A binder at this site had several kinds of chemistry to satisfy at once: loops with exposed backbone groups, aromatic rings interspersed with acidic side chains, and a helix whose alanine-rich face offered little to hydrogen-bond with. Covering the nonpolar parts without stranding the polar ones was the problem. The target was a putative gamma-glutamylcyclotransferase from Lachnospiraceae, and the binder was a nanobody.

The target sequence: MNNHKAKTQLETSQKLTAPYLFTYGTFRHPYVQKHILGRVIEGQEAVLEGYTINCAGQYYDIIEKADANVPGVILPLTEEELDRADIWEDVPLYKRCRKKVRIANGFVTAIVYVKTNRTEPFIELTDYASLSQLSEEKLKEAIDACVASHPELQNMHKQK

The starting nanobody: QVQLQESGGGLVQAGGSLRLTCALSERADSFRLLGWFRQPPGKEREFVASLRYSSGTTHYTDSVKGRFTISRDNAENTLYLQMNSLKTEDTAVYYCAAVNFGSSPIIDGLAYWGQGTQVTVSS

Every structure and every effect on binding came from a predictive model's assessment of the interface, and none was measured. A script chose the edits, applying each to the current lead, meaning the best design up to that point. Residues are numbered sequentially along each chain, with no antibody numbering scheme.

In the starting complex, the nanobody's third binding loop, CDR3, lay against the target's loops around Thr26 and Tyr59. Arginines from CDR1 and CDR2 reached the target's Asp90, while framework residues helped cover the target helix around Ala145.

The first design, p.Leu33Tyr in CDR1, ranked worse than the starting nanobody. Leucine had rested against the target's Ala145 and Ser149. Tyrosine kept Ser149 but left Ala145 and hydrogen-bonded to the target's His150, which lost its bond to the binder's Arg52. The larger ring apparently gave up a useful nonpolar contact only to displace an existing polar one.

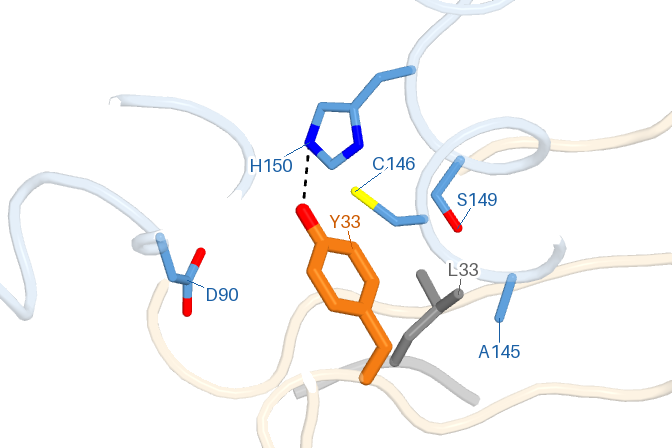
The p.Leu33Tyr edit, with the old side chain in gray, the new one in orange, and target residues including Ala145, Ser149 and His150 in blue. Here and below, any dashes link polar atoms that lie close in one sampled model; the text goes by what most predictions agree on, which may be fewer bonds.

With p.Gly102Asp in CDR3, the nanobody was far less likely to bind, by the model. The glycine's backbone had hydrogen-bonded to the target's Thr26 and Trp88, whereas the edited nanobody could not be placed reliably. Glycine fits tight spaces and adopts backbone angles that other residues resist, and either property may have mattered.

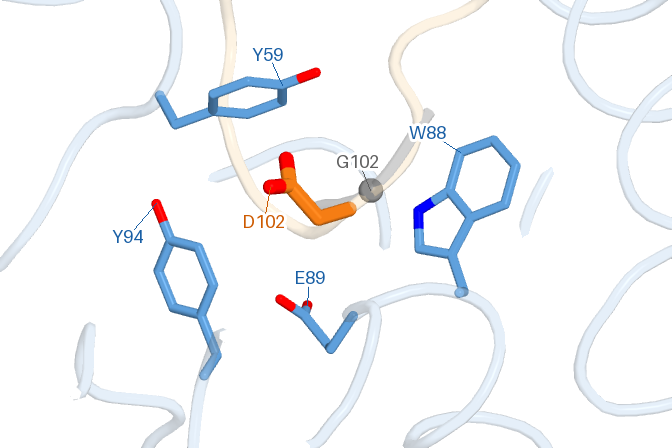
The p.Gly102Asp edit beside the target's Tyr59, Trp88, Glu89 and Tyr94.

Nearby, p.Asn100Pro ranked far lower than the current lead. Asparagine had leaned on the target's Tyr59 and hydrogen-bonded to it. The proline design gave no dependable complex to inspect, but proline restricts the backbone and lacks an amide hydrogen, so it plausibly distorted CDR3.

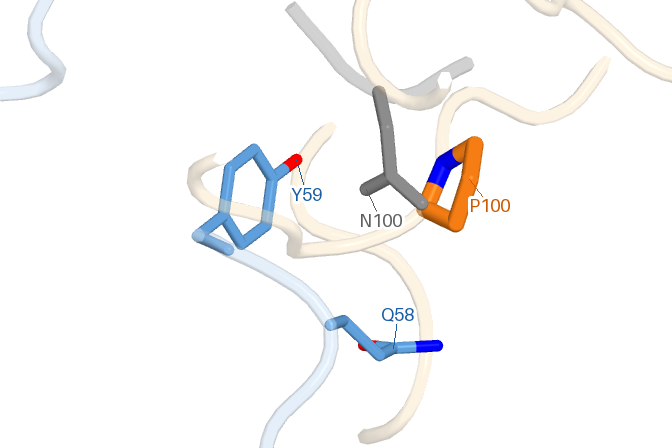
The p.Asn100Pro edit, laid onto the earlier design's pose, with the target's Gln58 and Tyr59.

The next design carried p.Gly102Leu and ranked far worse. Again the model found no convincing arrangement to replace the one in which glycine bonded to the target's Thr26 and Trp88. Since a nonpolar side chain fared as poorly as an acidic one, space or backbone shape seemed a likelier cause than charge.

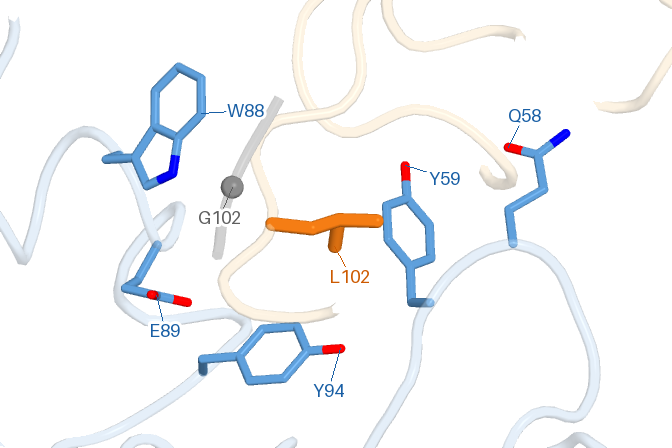
The p.Gly102Leu edit among the target's Gln58, Tyr59, Trp88, Glu89 and Tyr94.

In CDR1, p.Ser30Leu left the ranking about the same. Serine had only grazed the target's Gln58, while leucine settled against it and added a hydrogen bond through its backbone. The extra contact brought no evident benefit, and the edit was not kept.

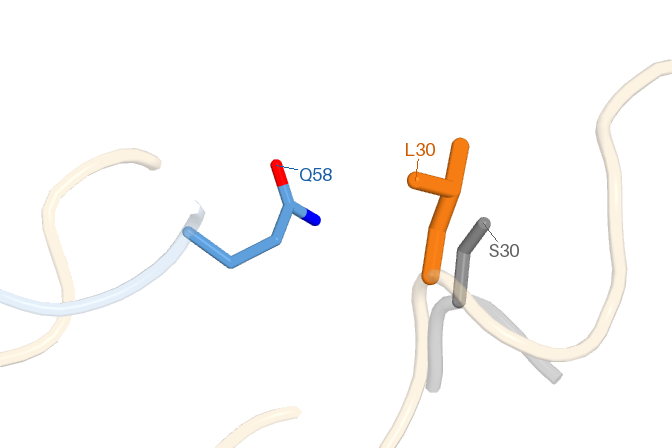
The p.Ser30Leu edit next to the target's Gln58.

A design with p.Ser104Gly in CDR3 was about as likely to bind as the current lead, by the model. Glycine gave up serine's contact with the target's Tyr24 and Tyr60 side chains but preserved the hydrogen bond between its own backbone and that of Tyr60. This suggested that the main chain did most of the work here. The starting nanobody remained the lead.

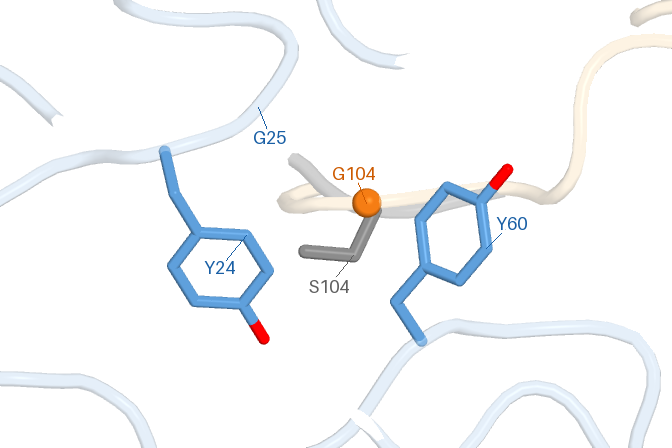
The p.Ser104Gly edit with the target's Tyr24, Gly25 and Tyr60.

One position earlier, p.Ser103Asp ranked better and became the current lead. Serine had touched the target's Phe27 and hydrogen-bonded to Thr26 and Glu89. Aspartate retained backbone links to both, while its side chain bonded to the target's Thr23 and to the backbone of Gly25, Thr26 and Phe27. A run of backbone amide groups makes a natural cradle for a carboxylate, which probably outweighed the repulsion from the target's nearby Glu89. The binder's Asn100 also gained a hydrogen bond to the target's Gln58.

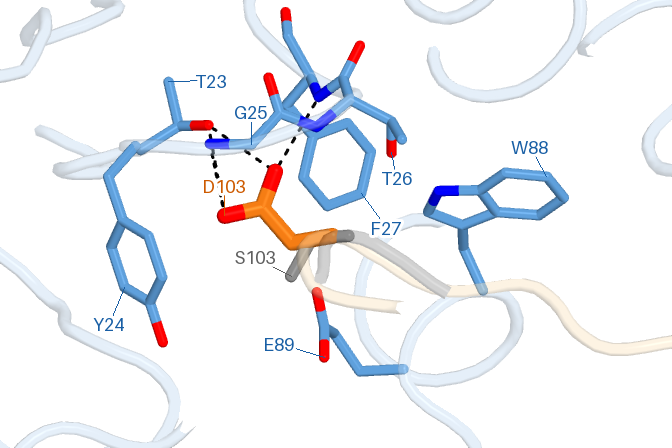
The p.Ser103Asp edit with the target's Thr23 to Phe27, Trp88 and Glu89.

Made together on this new lead, p.Ser30Arg and p.Gly102Tyr ranked far lower. The binder's Ser30 had by now been hydrogen-bonding to the target's Gln58, and Gly102 still to the target's Thr26 and Trp88, but the double edit yielded no trustworthy pose. Neither edit was tested alone, although the earlier results at position 102 made the loss of glycine the stronger suspect.

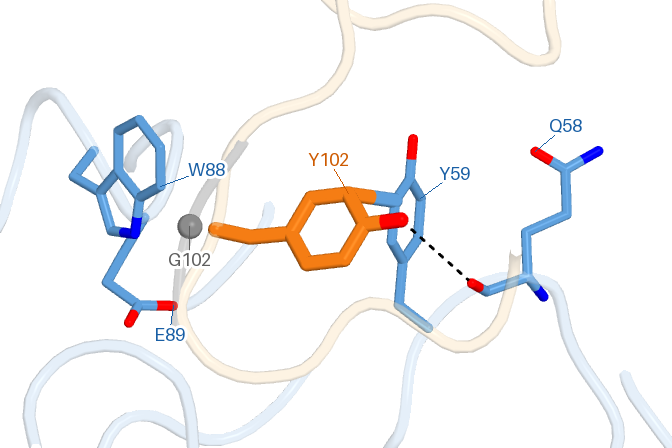
The p.Gly102Tyr edit near the target's Gln58, Tyr59, Trp88 and Glu89.

The edit p.Asp103Tyr made the nanobody far less likely to bind, by the model. Tyrosine lay against the target's Tyr24, Glu89 and Tyr113, but all of aspartate's hydrogen bonds disappeared. A bulky ring seemed a poor substitute for a compact group that could accept bonds from the target's backbone.

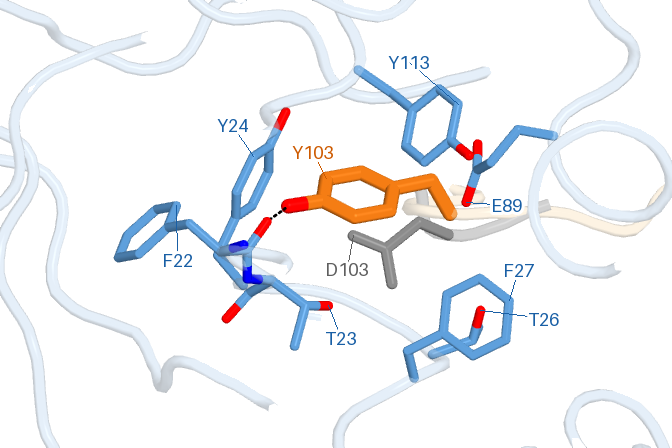
The p.Asp103Tyr edit with target residues including Thr23, Tyr24, Glu89 and Tyr113.

Back at position 100, p.Asn100Tyr ranked about level with the current lead and was not carried forward. The ring stayed in contact with the target's Gln58 and Tyr59 without making asparagine's hydrogen bonds to them, while the backbone of the binder's Phe101 picked up a bond to Tyr59. Asparagine's bonds thus looked dispensable, supporting the idea that proline's trouble had been backbone shape.

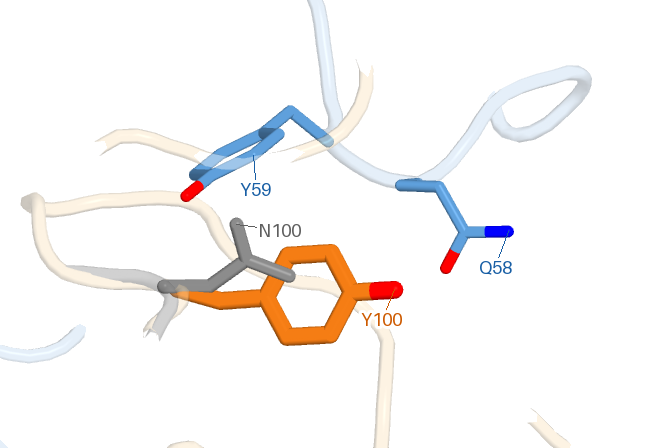
The p.Asn100Tyr edit beside the target's Gln58 and Tyr59.

The pair p.Asn100Arg and p.Asp108Thr ranked higher, and both edits entered the current lead. Arginine kept the hydrogen bond to the target's Gln58 and rested on Tyr59, though it no longer bonded to that tyrosine. At binder position 108, a salt bridge to the target's Lys138 dwindled to a glancing touch. Arginine often sits well against aromatic rings, and both edits made the binder more positive, which may have suited the site's acidic residues. The gain could not be assigned to either edit.

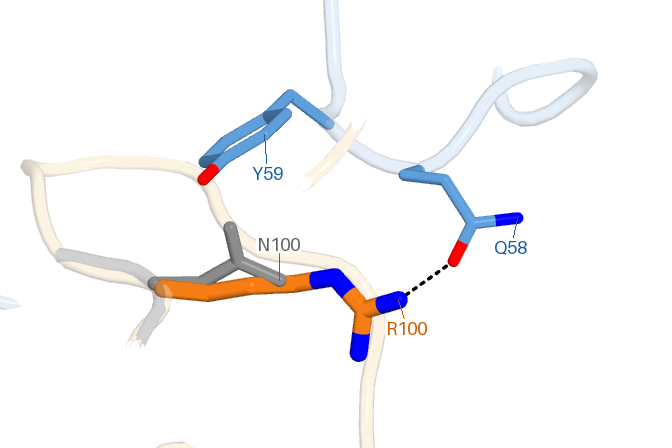
The p.Asn100Arg edit with the target's Gln58 and Tyr59.

Restoring the original serine with p.Asp103Ser gave a design that ranked far worse than the current lead. Serine recovered its hydrogen bond to the target's Glu89 but lost aspartate's side-chain bonds to Thr23 and the backbone of Thr26 and Phe27, along with its close fit against Gly25 and Phe27. This reversal strengthened the inference that satisfying that target loop was worth more than relieving the neighboring like charges.

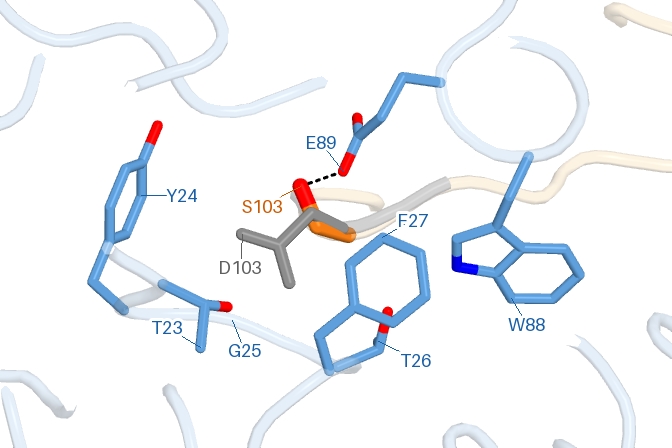
The p.Asp103Ser edit alongside the target's Thr23 to Phe27, Trp88 and Glu89.

Further along CDR3, p.Pro105Val was more likely to bind, by the model, and took over as the current lead. Proline had touched the target's Thr26 and Tyr59, and valine touched only Tyr59, so its own contacts did not explain the gain. Around it, however, the binder's Arg100 closed on the target's Gln58, Asp103 pressed against the target's Thr23, and Ser104 hydrogen-bonded to the target's Tyr94. Removing proline's constraint may have let the loop seat itself better.

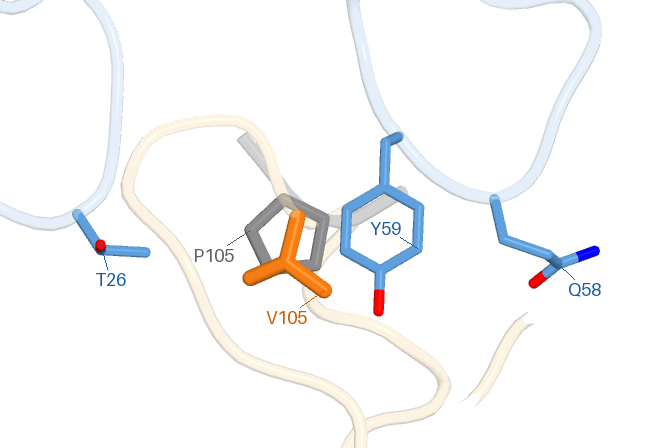
The p.Pro105Val edit near the target's Thr26, Gln58 and Tyr59.

Combining p.Arg32Ile with p.Asp103Asn sent the ranking far lower. In CDR1, isoleucine still touched the target's Tyr59 and Asp90, but lacked arginine's salt bridge to Asp90 and its hydrogen bond to the Glu89 backbone. In CDR3, asparagine preserved much of aspartate's network, though not the bond to the target's Gly25 backbone. Each edit removed a charge from a seemingly suitable setting, and either or both could have caused the drop.

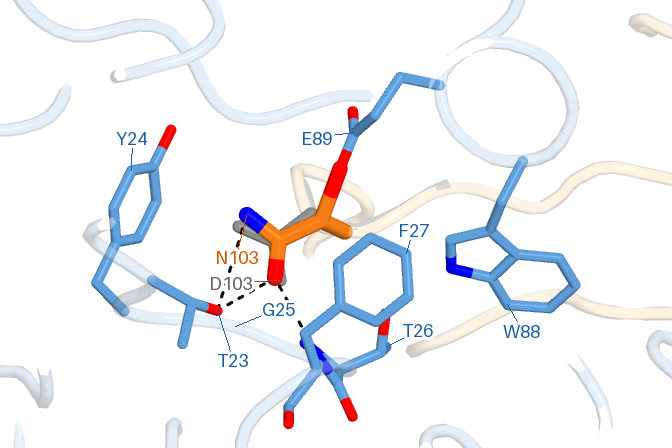
The p.Asp103Asn edit with the target's Thr23 to Phe27, Trp88 and Glu89.

A design carrying p.Arg32Pro ranked worse than the current lead. Proline stayed against the target's Asp90 but lost the salt bridge, the bond to Glu89 and the contact with Tyr59. The binder's Ser30 also let go of the target's Gln58 and Tyr59. This fitted a role for arginine's charge and reach, although proline may also have reshaped CDR1.

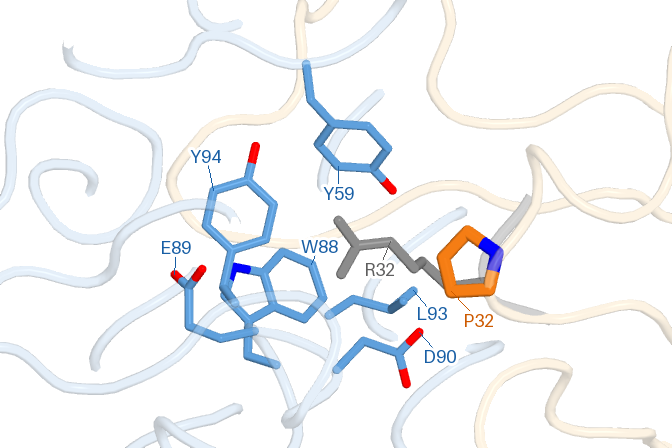
The p.Arg32Pro edit with target residues including Tyr59, Glu89 and Asp90.

The best design overall therefore carried p.Asn100Arg, p.Ser103Asp, p.Pro105Val and p.Asp108Thr, all in CDR3. It ranked far better than the starting nanobody, and its interface was predicted with confidence.

Its sequence: QVQLQESGGGLVQAGGSLRLTCALSERADSFRLLGWFRQPPGKEREFVASLRYSSGTTHYTDSVKGRFTISRDNAENTLYLQMNSLKTEDTAVYYCAAVRFGDSVIITGLAYWGQGTQVTVSS

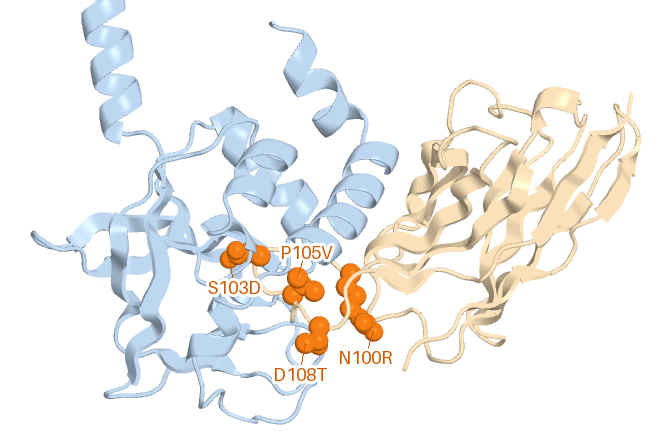
The whole final complex, with the target in pale blue, the binder in pale orange, and side chains that differ from the start as orange spheres.

Above all, the predictions favored a binder with glycine at position 102 followed by aspartate at 103. Glycine apparently allowed a close approach, and aspartate offered a small, charged hydrogen-bond acceptor to the target's loop from Thr23 to Phe27. Valine was preferred over proline at binder position 105. Position 100 accommodated asparagine, tyrosine or arginine against the target's Gln58 and Tyr59, with arginine's advantage seen only alongside threonine at 108. Leucine at 30 and glycine at 104 made little difference.

Outside CDR3, the predictions favored keeping the binder's Arg32 beside the target's Asp90, and its Leu33 on the target helix. The binder's Phe37, Phe47, Val99 and Leu110 also covered that helix, while its Phe101 met the target's Trp88 and its Arg52 paired with Asp90, though none of these was tested by an edit. The changes to avoid, by the model, were adding a side chain at 102, placing proline at 100 or 32, enlarging Leu33 to tyrosine, and giving up the carboxylate at 103.